The target is a bacterial STAS/SEC14 domain-containing protein.

Target sequence: METSSSQSSTEQILSAVSHLSLPELEQVFDRVLALQARRKAEHLSVAESALLMRINQGLPPELLRRVATLRAKREDESLSDTEYEELTRLTDRTEELHAERMTALVELAQLRGVSLPALMDHLGIRFPDNV

Starting minibinder sequence: SRREKFLGRVREIIEVMAKAGISPDDIRKAVDYYAYQTNGGDFLRNPEFLEEFRYNRRRYIEYFSKKYSQ

Predicted complex (target, then binder):
């Protein structure tokens, strides 16, 4: 019969549950709590996966290669005016992408309830000691 | 200038971390990582700019950590 099913699956479940003994109700309640916790964990896992992807993605390899080439030309004093403009834009872009990466690290640390340095150490992200 | 833009981004990142309640020492560590990754040591090879970076980093951390402390 389509009316009861179409109207509310929740109402059908509540009706069935109303006929259970107390021990059966306790068992169902425990299983519902476990299901709810798992559903909440799946949402956190999706958010964590997205943040990990942003953190591990790095910068585009062609961007990094072009920046390295232009920096070498600057060191060699062979950089043209248009190349100076390009290096400026690409350097700005790398700074922007790294800032987005730092924001993702902060968000992930908050989601996991750990300190930012602990997260970075776990991910193998290291940098020189304070200078 | 490029230096001013870099320091501006450092300031922004420090504010984000301070708002999130991250300690001043942890903020400093994260900023140093950012500086090494983005600048690749290019600006930071210049001793004058390295000192300017350290000065502004300390000033920004102190300011924002106080602003967002409980």
């Amino acid at each position: 019969m389509e009316t009861s099913s179409s109207q509310s699956s929740t109402e059908q479940i509540l009706s069935a549950v109303s006929h259970l003994s107390l021990p059966e109700l306790e068992q169902v309640f425990d299983r519902v709590l476990a299901l709810q916790a798992r559903r909440k964990a799946e949402h956190l896992s999706v958010a964590e996966s997205a943040l990990l992807m942003r953190i591990n993605q790095g910068l585009p390899p062609e961007l990094l290669r072009r920046v390295a080439t232009l920096r070498a030309k600057r060191e060699d004093e062979s950089l043209s005016d248009t190349e100076y403009e390009e290096l400026t834009r690409l350097t700005d872009r790398t700074e922007e992408l790294h800032a987005e990466r730092m924001t993702a690290l902060v968000e992930l640390a908050q989601l996991r309830g750990v300190s930012l340095p602990a997260l970075m150490d776990h991910l193998g992200i290291r940098f020189p000691d304070n200078v | 200038s490029r230096r001013e833009k870099f320091l501006g981004r450092v300031r922004e990142i420090i504010e984000v971390m301070a708002k999130a309640g991250i300690s001043p020492d942890d903020i400093r560590k994260a900023v140093d990582y950012y500086a090494y990754q983005t600048n690749g040591g290019d600006f930071l090879r210049n001793p004058e700019f390295l000192e300017e970076f350290r000065y502004n980093r300390r000033r920004y951390i102190e300011y924002f950590s106080k602003k967002y402390s409980q």

All structures and binding outcomes here are computed, and none was measured in an experiment.

## Variant 1: Arg54Trp

Arg54, in the binder's third helix, only grazes target Val131. How does Arg54Trp compare with the current lead, the starting design?

Prediction: The variant is about as likely to bind, by the model, and is set aside. Trp54 finds no steady partner, and binder Met17 loses contact with target Val106. The ring apparently gains little at this fringe position.

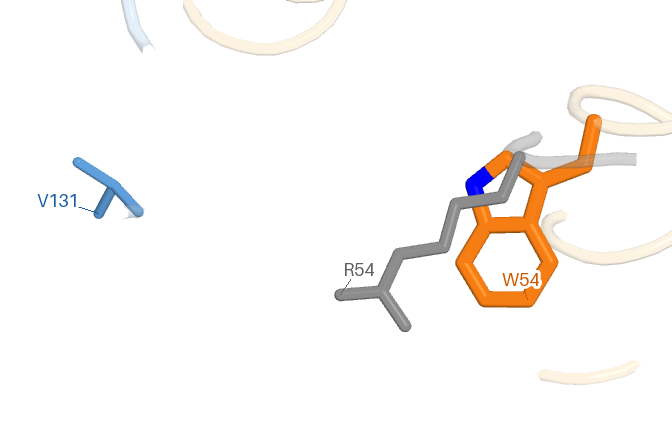
Arg54Trp near target Val131, with the old side chain gray, the new one orange and target residues blue. Each close-up shows one of several predicted models, with close polar atoms joined by dashes; a bond that most other predictions lack is treated as absent in the text.

## Variant 2: Tyr34Phe

In binder helix 2, Tyr34 hydrogen-bonds to the backbone of target Glu95 and rests against His98 and Ala99. What happens when Tyr34Phe removes its hydroxyl?

Prediction: The modelled chance of binding hardly moves, so Tyr34 stays. Phe34 keeps the packing without the hydrogen bond, suggesting that the hydroxyl is dispensable.

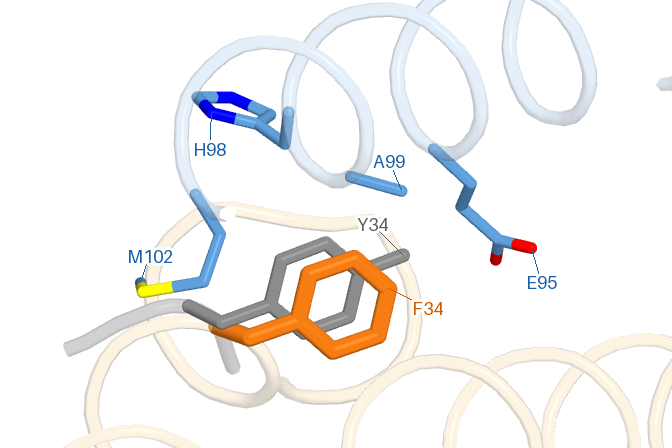
Tyr34Phe with target Glu95, His98, Ala99 and Met102.

## Variant 3: Arg9Leu + Met17Leu

In binder helix 1, Arg9 forms salt bridges with target Asp92 and Glu95 and lies against Glu95 and Glu96, while Met17 touches target Val106. How does Arg9Leu + Met17Leu fare?

Prediction: By the model, the variant is far less likely to bind, and it is dropped. No reliable placement emerges. Leucine cannot form Arg9's salt bridges, a plausible cause, though Met17Leu may contribute.

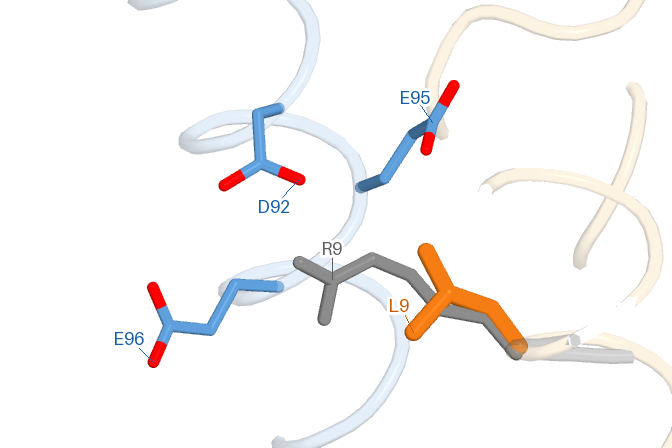
Arg9Leu with target Asp92, Glu95 and Glu96, the variant overlaid on the earlier design's pose.

## Variant 4: Gln37Met

Gln37, in binder helix 2, leans on target His98 and hydrogen-bonds to it through its own backbone. What does Gln37Met do?

Prediction: Binding is about equally likely in the model, and the current lead stands. Met37 retains both interactions, although Met17 slips off target Val106. The side-chain amide seems unnecessary, since the backbone supplies the hydrogen bond.

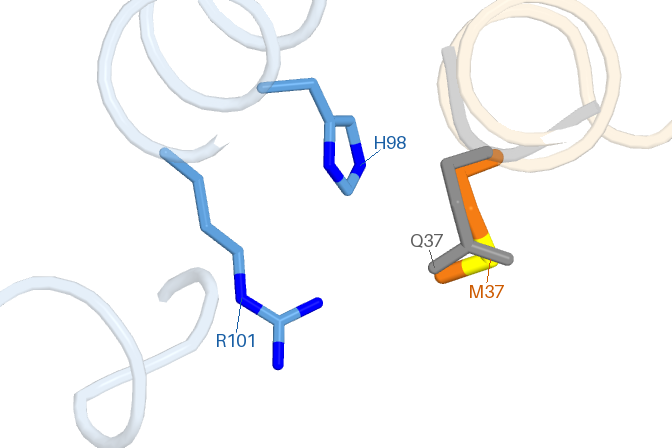
Gln37Met beside target His98 and Arg101.

## Variant 5: Arg2Lys

At the start of binder helix 1, Arg2 touches target Thr88 and forms salt bridges with Asp92 and Glu95. What is the effect of Arg2Lys?

Prediction: The model finds this variant much less likely to bind, so Arg2 remains. The binder's position becomes uncertain. Lysine preserves the charge, but arginine's longer reach and broad guanidinium group may be needed to engage the acidic patch.

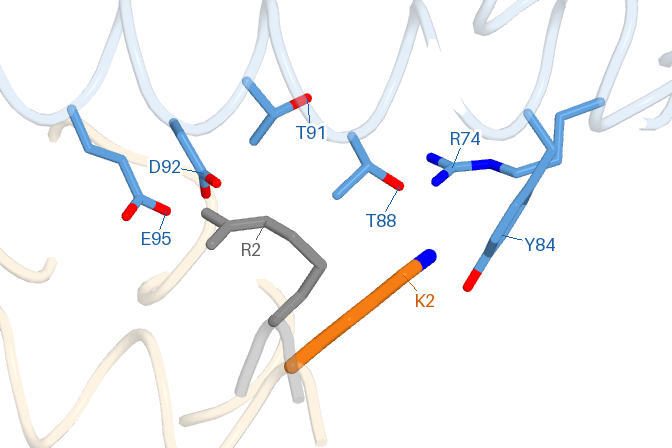
Arg2Lys with target Arg74, Tyr84, Thr88, Thr91, Asp92 and Glu95.

## Variant 6: Phe6Leu

Phe6, in binder helix 1, brushes target Glu95. Where does Phe6Leu leave the design?

Prediction: It is less likely to bind, by the model, and the edit is discarded. There is no dependable pose, and so faint an original contact hardly explains the decline. The aromatic ring might help support the binder's own fold.

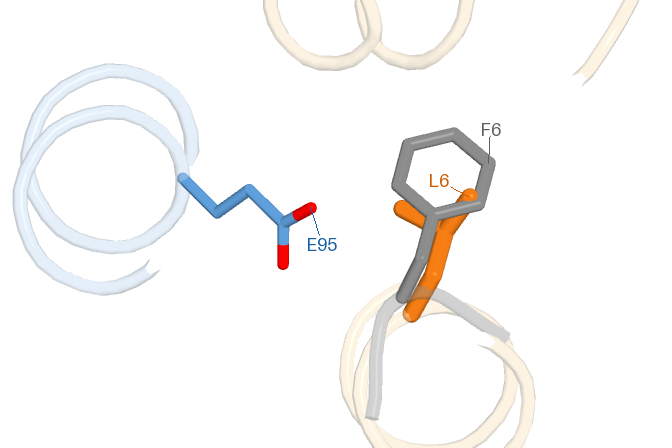
Phe6Leu next to target Glu95.

## Variant 7: Arg9Glu + Asp26Ser

Binder Arg9 pairs with target Asp92 and Glu95, and Asp26, in binder helix 2, sits against target Pro117. What follows from Arg9Glu + Asp26Ser?

Prediction: Binding becomes far less likely in the model, and neither edit is kept. The complex has no trustworthy arrangement. Glu9 would put a negative charge among acidic residues. Both variants lacking Arg9 suggest that it matters, but each includes a second edit.

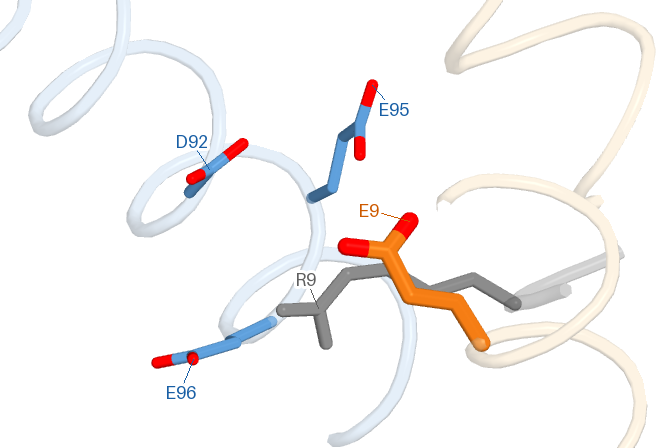
Arg9Glu with target Asp92, Glu95 and Glu96.

## Variant 8: Ala30Gly

Ala30, in binder helix 2, lightly touches target Met102, Leu116 and Phe127. What comes of removing its methyl group with Ala30Gly?

Prediction: The variant is far more likely to bind, by the model, and becomes the current lead. Gly30 still skims Met102 and Leu116 but no longer Phe127, and binder Met17 leaves target Val106. These contacts do not explain the gain. Although glycine usually destabilizes helices, it may let this one settle more comfortably against the hydrophobic surface.

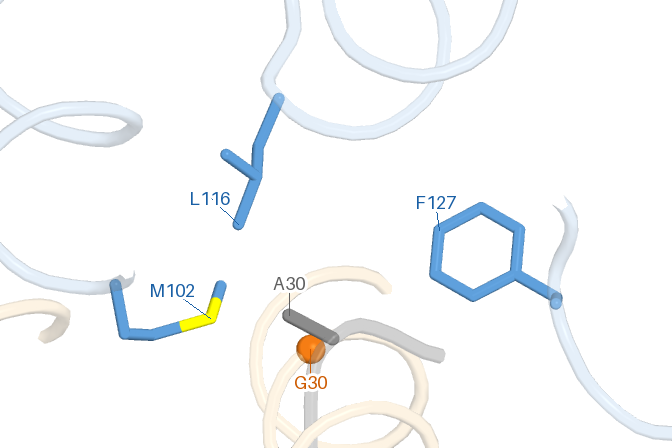
Ala30Gly facing target Met102, Leu116 and Phe127.

## Variant 9: Ala20Lys + Ile22Leu

Ala20, ending binder helix 1, touches target Gln110 and hydrogen-bonds to it through the binder backbone. Ile22, in the following loop, nestles against target Val106 and Leu116. How does Ala20Lys + Ile22Leu compare?

Prediction: The model rates the pair less likely to bind, so both edits are left behind. The old contacts persist, and binder Lys20 and Met17 now also touch Val106. Added contact is evidently no guarantee of a better fit, and either edit could be responsible.

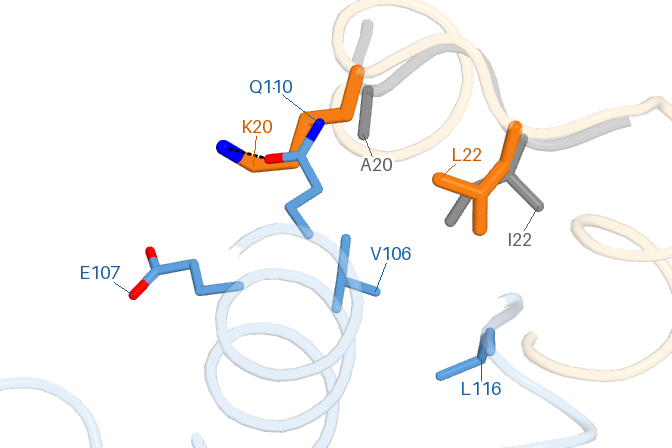
Ala20Lys + Ile22Leu with target Val106, Glu107, Gln110 and Leu116.

## Variant 10: Ala20Ile

Binder Ala20 lies against target Gln110, with its backbone hydrogen-bonded to that residue. What does Ala20Ile do?

Prediction: This variant is much less likely to bind, by the model, and Ala20 stays. No convincing pose is found. Branched isoleucine may crowd the helix end, and a preference for small residues would also fit the Lys20 variant.

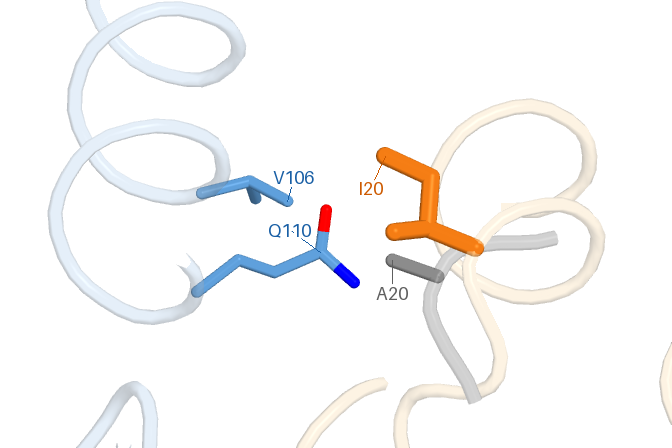
Ala20Ile near target Val106 and Gln110.

## Variant 11: Arg28Lys + Gly41Glu

In helix 2 of the current lead, Arg28 just reaches target Asn130, and Gly41 has no lasting target contact. What is the result of Arg28Lys + Gly41Glu?

Prediction: Together they make binding more likely in the model, and both join Gly30 in the current lead. Lys28 hydrogen-bonds to the backbone of target Val131, and Glu41 forms a salt bridge with target Arg71. Binder Met17 also meets target Leu116, while binder Tyr34 packs against target Glu95 and binder Asn39 hydrogen-bonds to it. New polar links at both ends of the helix may steady it, but neither edit can be credited alone.

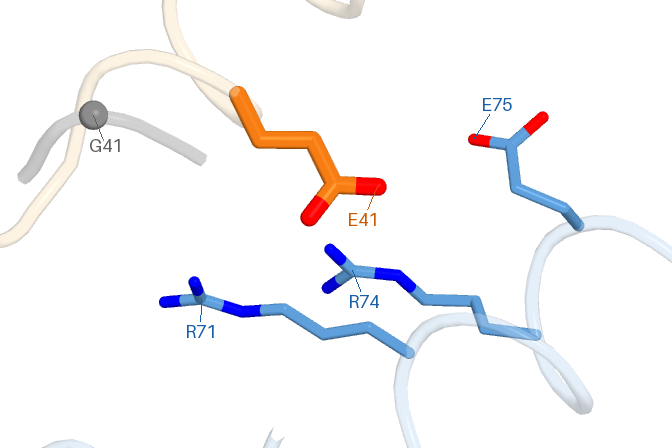
Gly41Glu with target Arg71, Arg74 and Glu75, the old binder overlaid on the new pose.

## Variant 12: Tyr36Met

Tyr36, in binder helix 2, rests on target Pro128. How does Tyr36Met affect the design?

Prediction: By the model, the variant is more likely to bind, and it takes over as the current lead. Met36 touches both Pro128 and Val131. Its flexible, nonpolar chain probably follows this stretch of the target's tail better than a rigid ring.

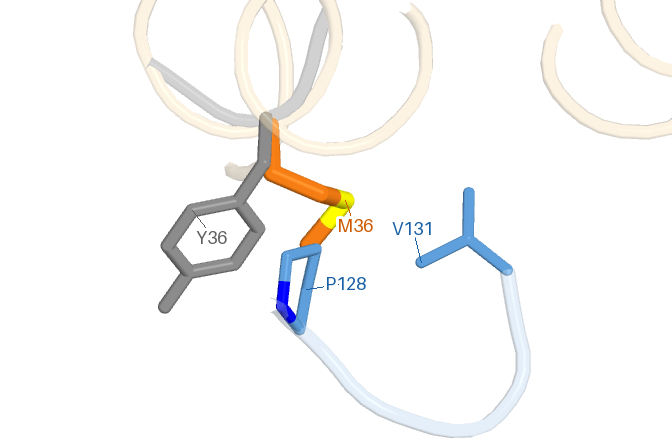
Tyr36Met with target Pro128 and Val131.

## Variant 13: Phe6Leu + Leu50Thr

Binder Phe6 now packs against target Glu95, while Leu50, in binder helix 3, grazes target Val131. What happens with Phe6Leu + Leu50Thr?

Prediction: The pair is less likely to bind in the model and is not adopted. Leu6 makes only faint contact with Glu95, and Thr50 has no steady partner. Binder Glu41 loses its salt bridge and Tyr34 leaves target Met102, although binder Met17 gains Met102 and binder Phe43 and Arg54 reach Val131. The earlier Phe6Leu result suggests that losing the ring contributes, but Thr50's share is unknown.

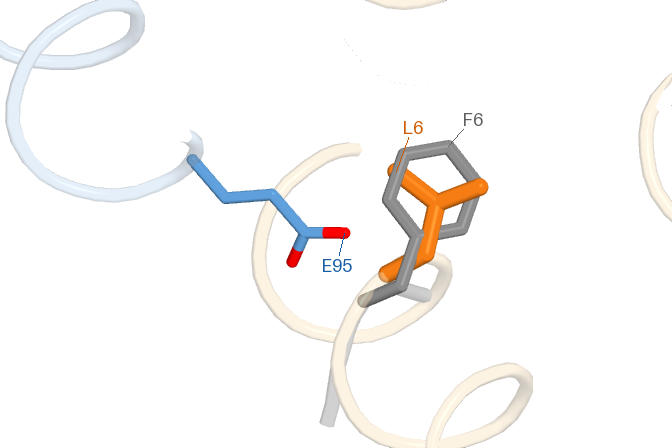
Phe6Leu beside target Glu95.

## Variant 14: Asn39Gln

Asn39, in binder helix 2, hydrogen-bonds to target Glu95. What does lengthening it with Asn39Gln do?

Prediction: The modelled likelihood of binding is essentially unchanged, and Asn39 remains. Gln39 makes the same hydrogen bond, so either amide seems adequate. Binder Phe6 loses its packing against Glu95, as do Tyr33 and Tyr34 against target Met102, without evident cost.

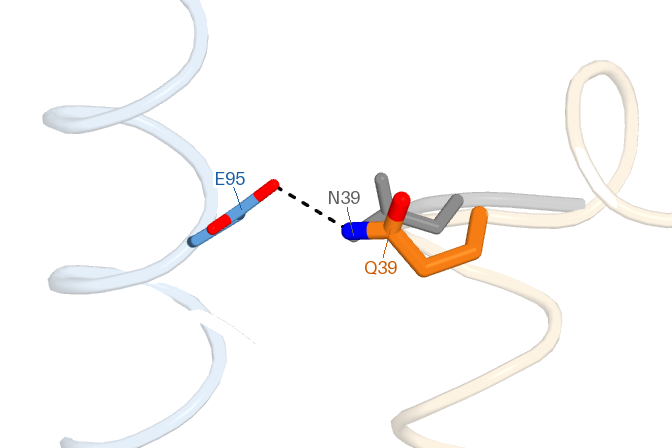
Asn39Gln with target Glu95.

## Variant 15: Phe6Tyr

The ring of binder Phe6 lies against target Glu95. How does Phe6Tyr fare?

Prediction: It is about as likely to bind, by the model, so the current lead holds. Tyr6 preserves the contact. Binder Arg54 gains a hydrogen bond to the backbone of target Val131, while Tyr34 leaves target Met102. Set beside the leucine variants, this suggests a preference for an aromatic ring.

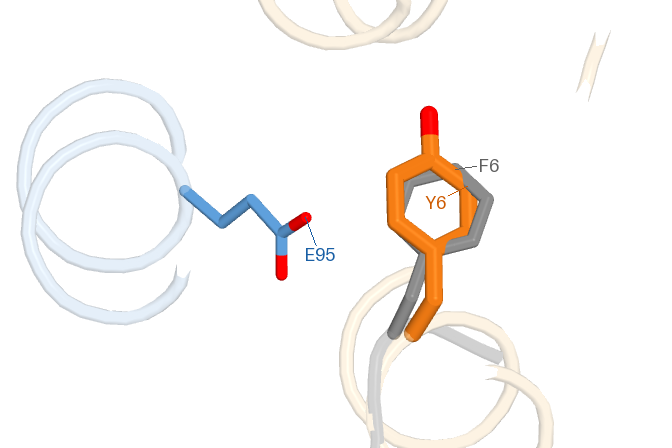
Phe6Tyr against target Glu95.

## Variant 16: Lys29Arg

Lys29, in binder helix 2, lies along target Pro117 and Phe127. What is the effect of Lys29Arg?

Prediction: The model finds binding neither more nor less likely, and Lys29 stays. Arg29 touches the same residues, probably because either long side chain can cover this nonpolar surface.

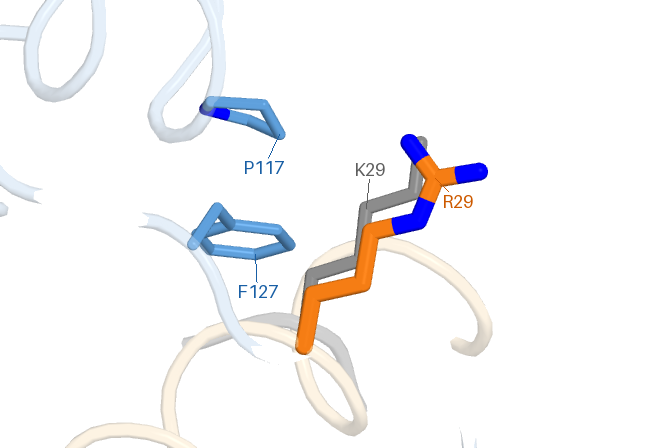
Lys29Arg with target Pro117 and Phe127.

## What this target wants from a binder

The best design is variant 12, carrying Arg28Lys + Ala30Gly + Tyr36Met + Gly41Glu. By the model, it is far more likely to bind than the starting design, and its interface is predicted with confidence.

Final sequence: SRREKFLGRVREIIEVMAKAGISPDDIKKGVDYYAMQTNGEDFLRNPEFLEEFRYNRRRYIEYFSKKYSQ

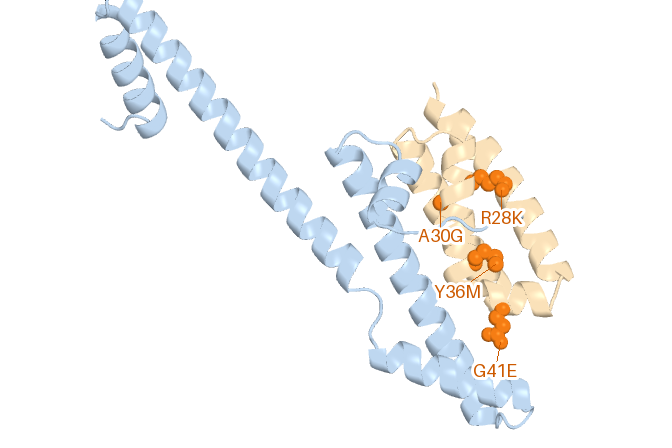
The final complex, with the target pale blue, the binder pale orange and side chains that differ from the start as orange spheres.

The predictions favor positive charge from binder Arg2, Lys5 and Arg9 opposite target Asp92 and Glu95, with arginine specifically at position 2 and an aromatic ring at position 6. Nearby, binder Glu41 and Asp42 complement target Arg71 and Arg74.

The modelled interface also rests on nonpolar packing. Binder Ile13, Met17, Ile22, Tyr33 and Tyr34 cover a surface that includes target Ala99, Met102, Val106, Leu116 and Met120. Small residues are favored at two binder positions: glycine at 30 and alanine at 20. At the target's tail, flexible binder Met36 suits Pro128 and Val131, and binder Lys28 reaches the backbone, though Lys28 and Glu41 are supported only as a pair.

The substitutions tried singly at binder positions 29, 34, 37, 39 and 54 make little predicted difference. The predictions argue against leucine at 6, bulk at 20, lysine at 2 and, less certainly, removing or reversing the charge at 9.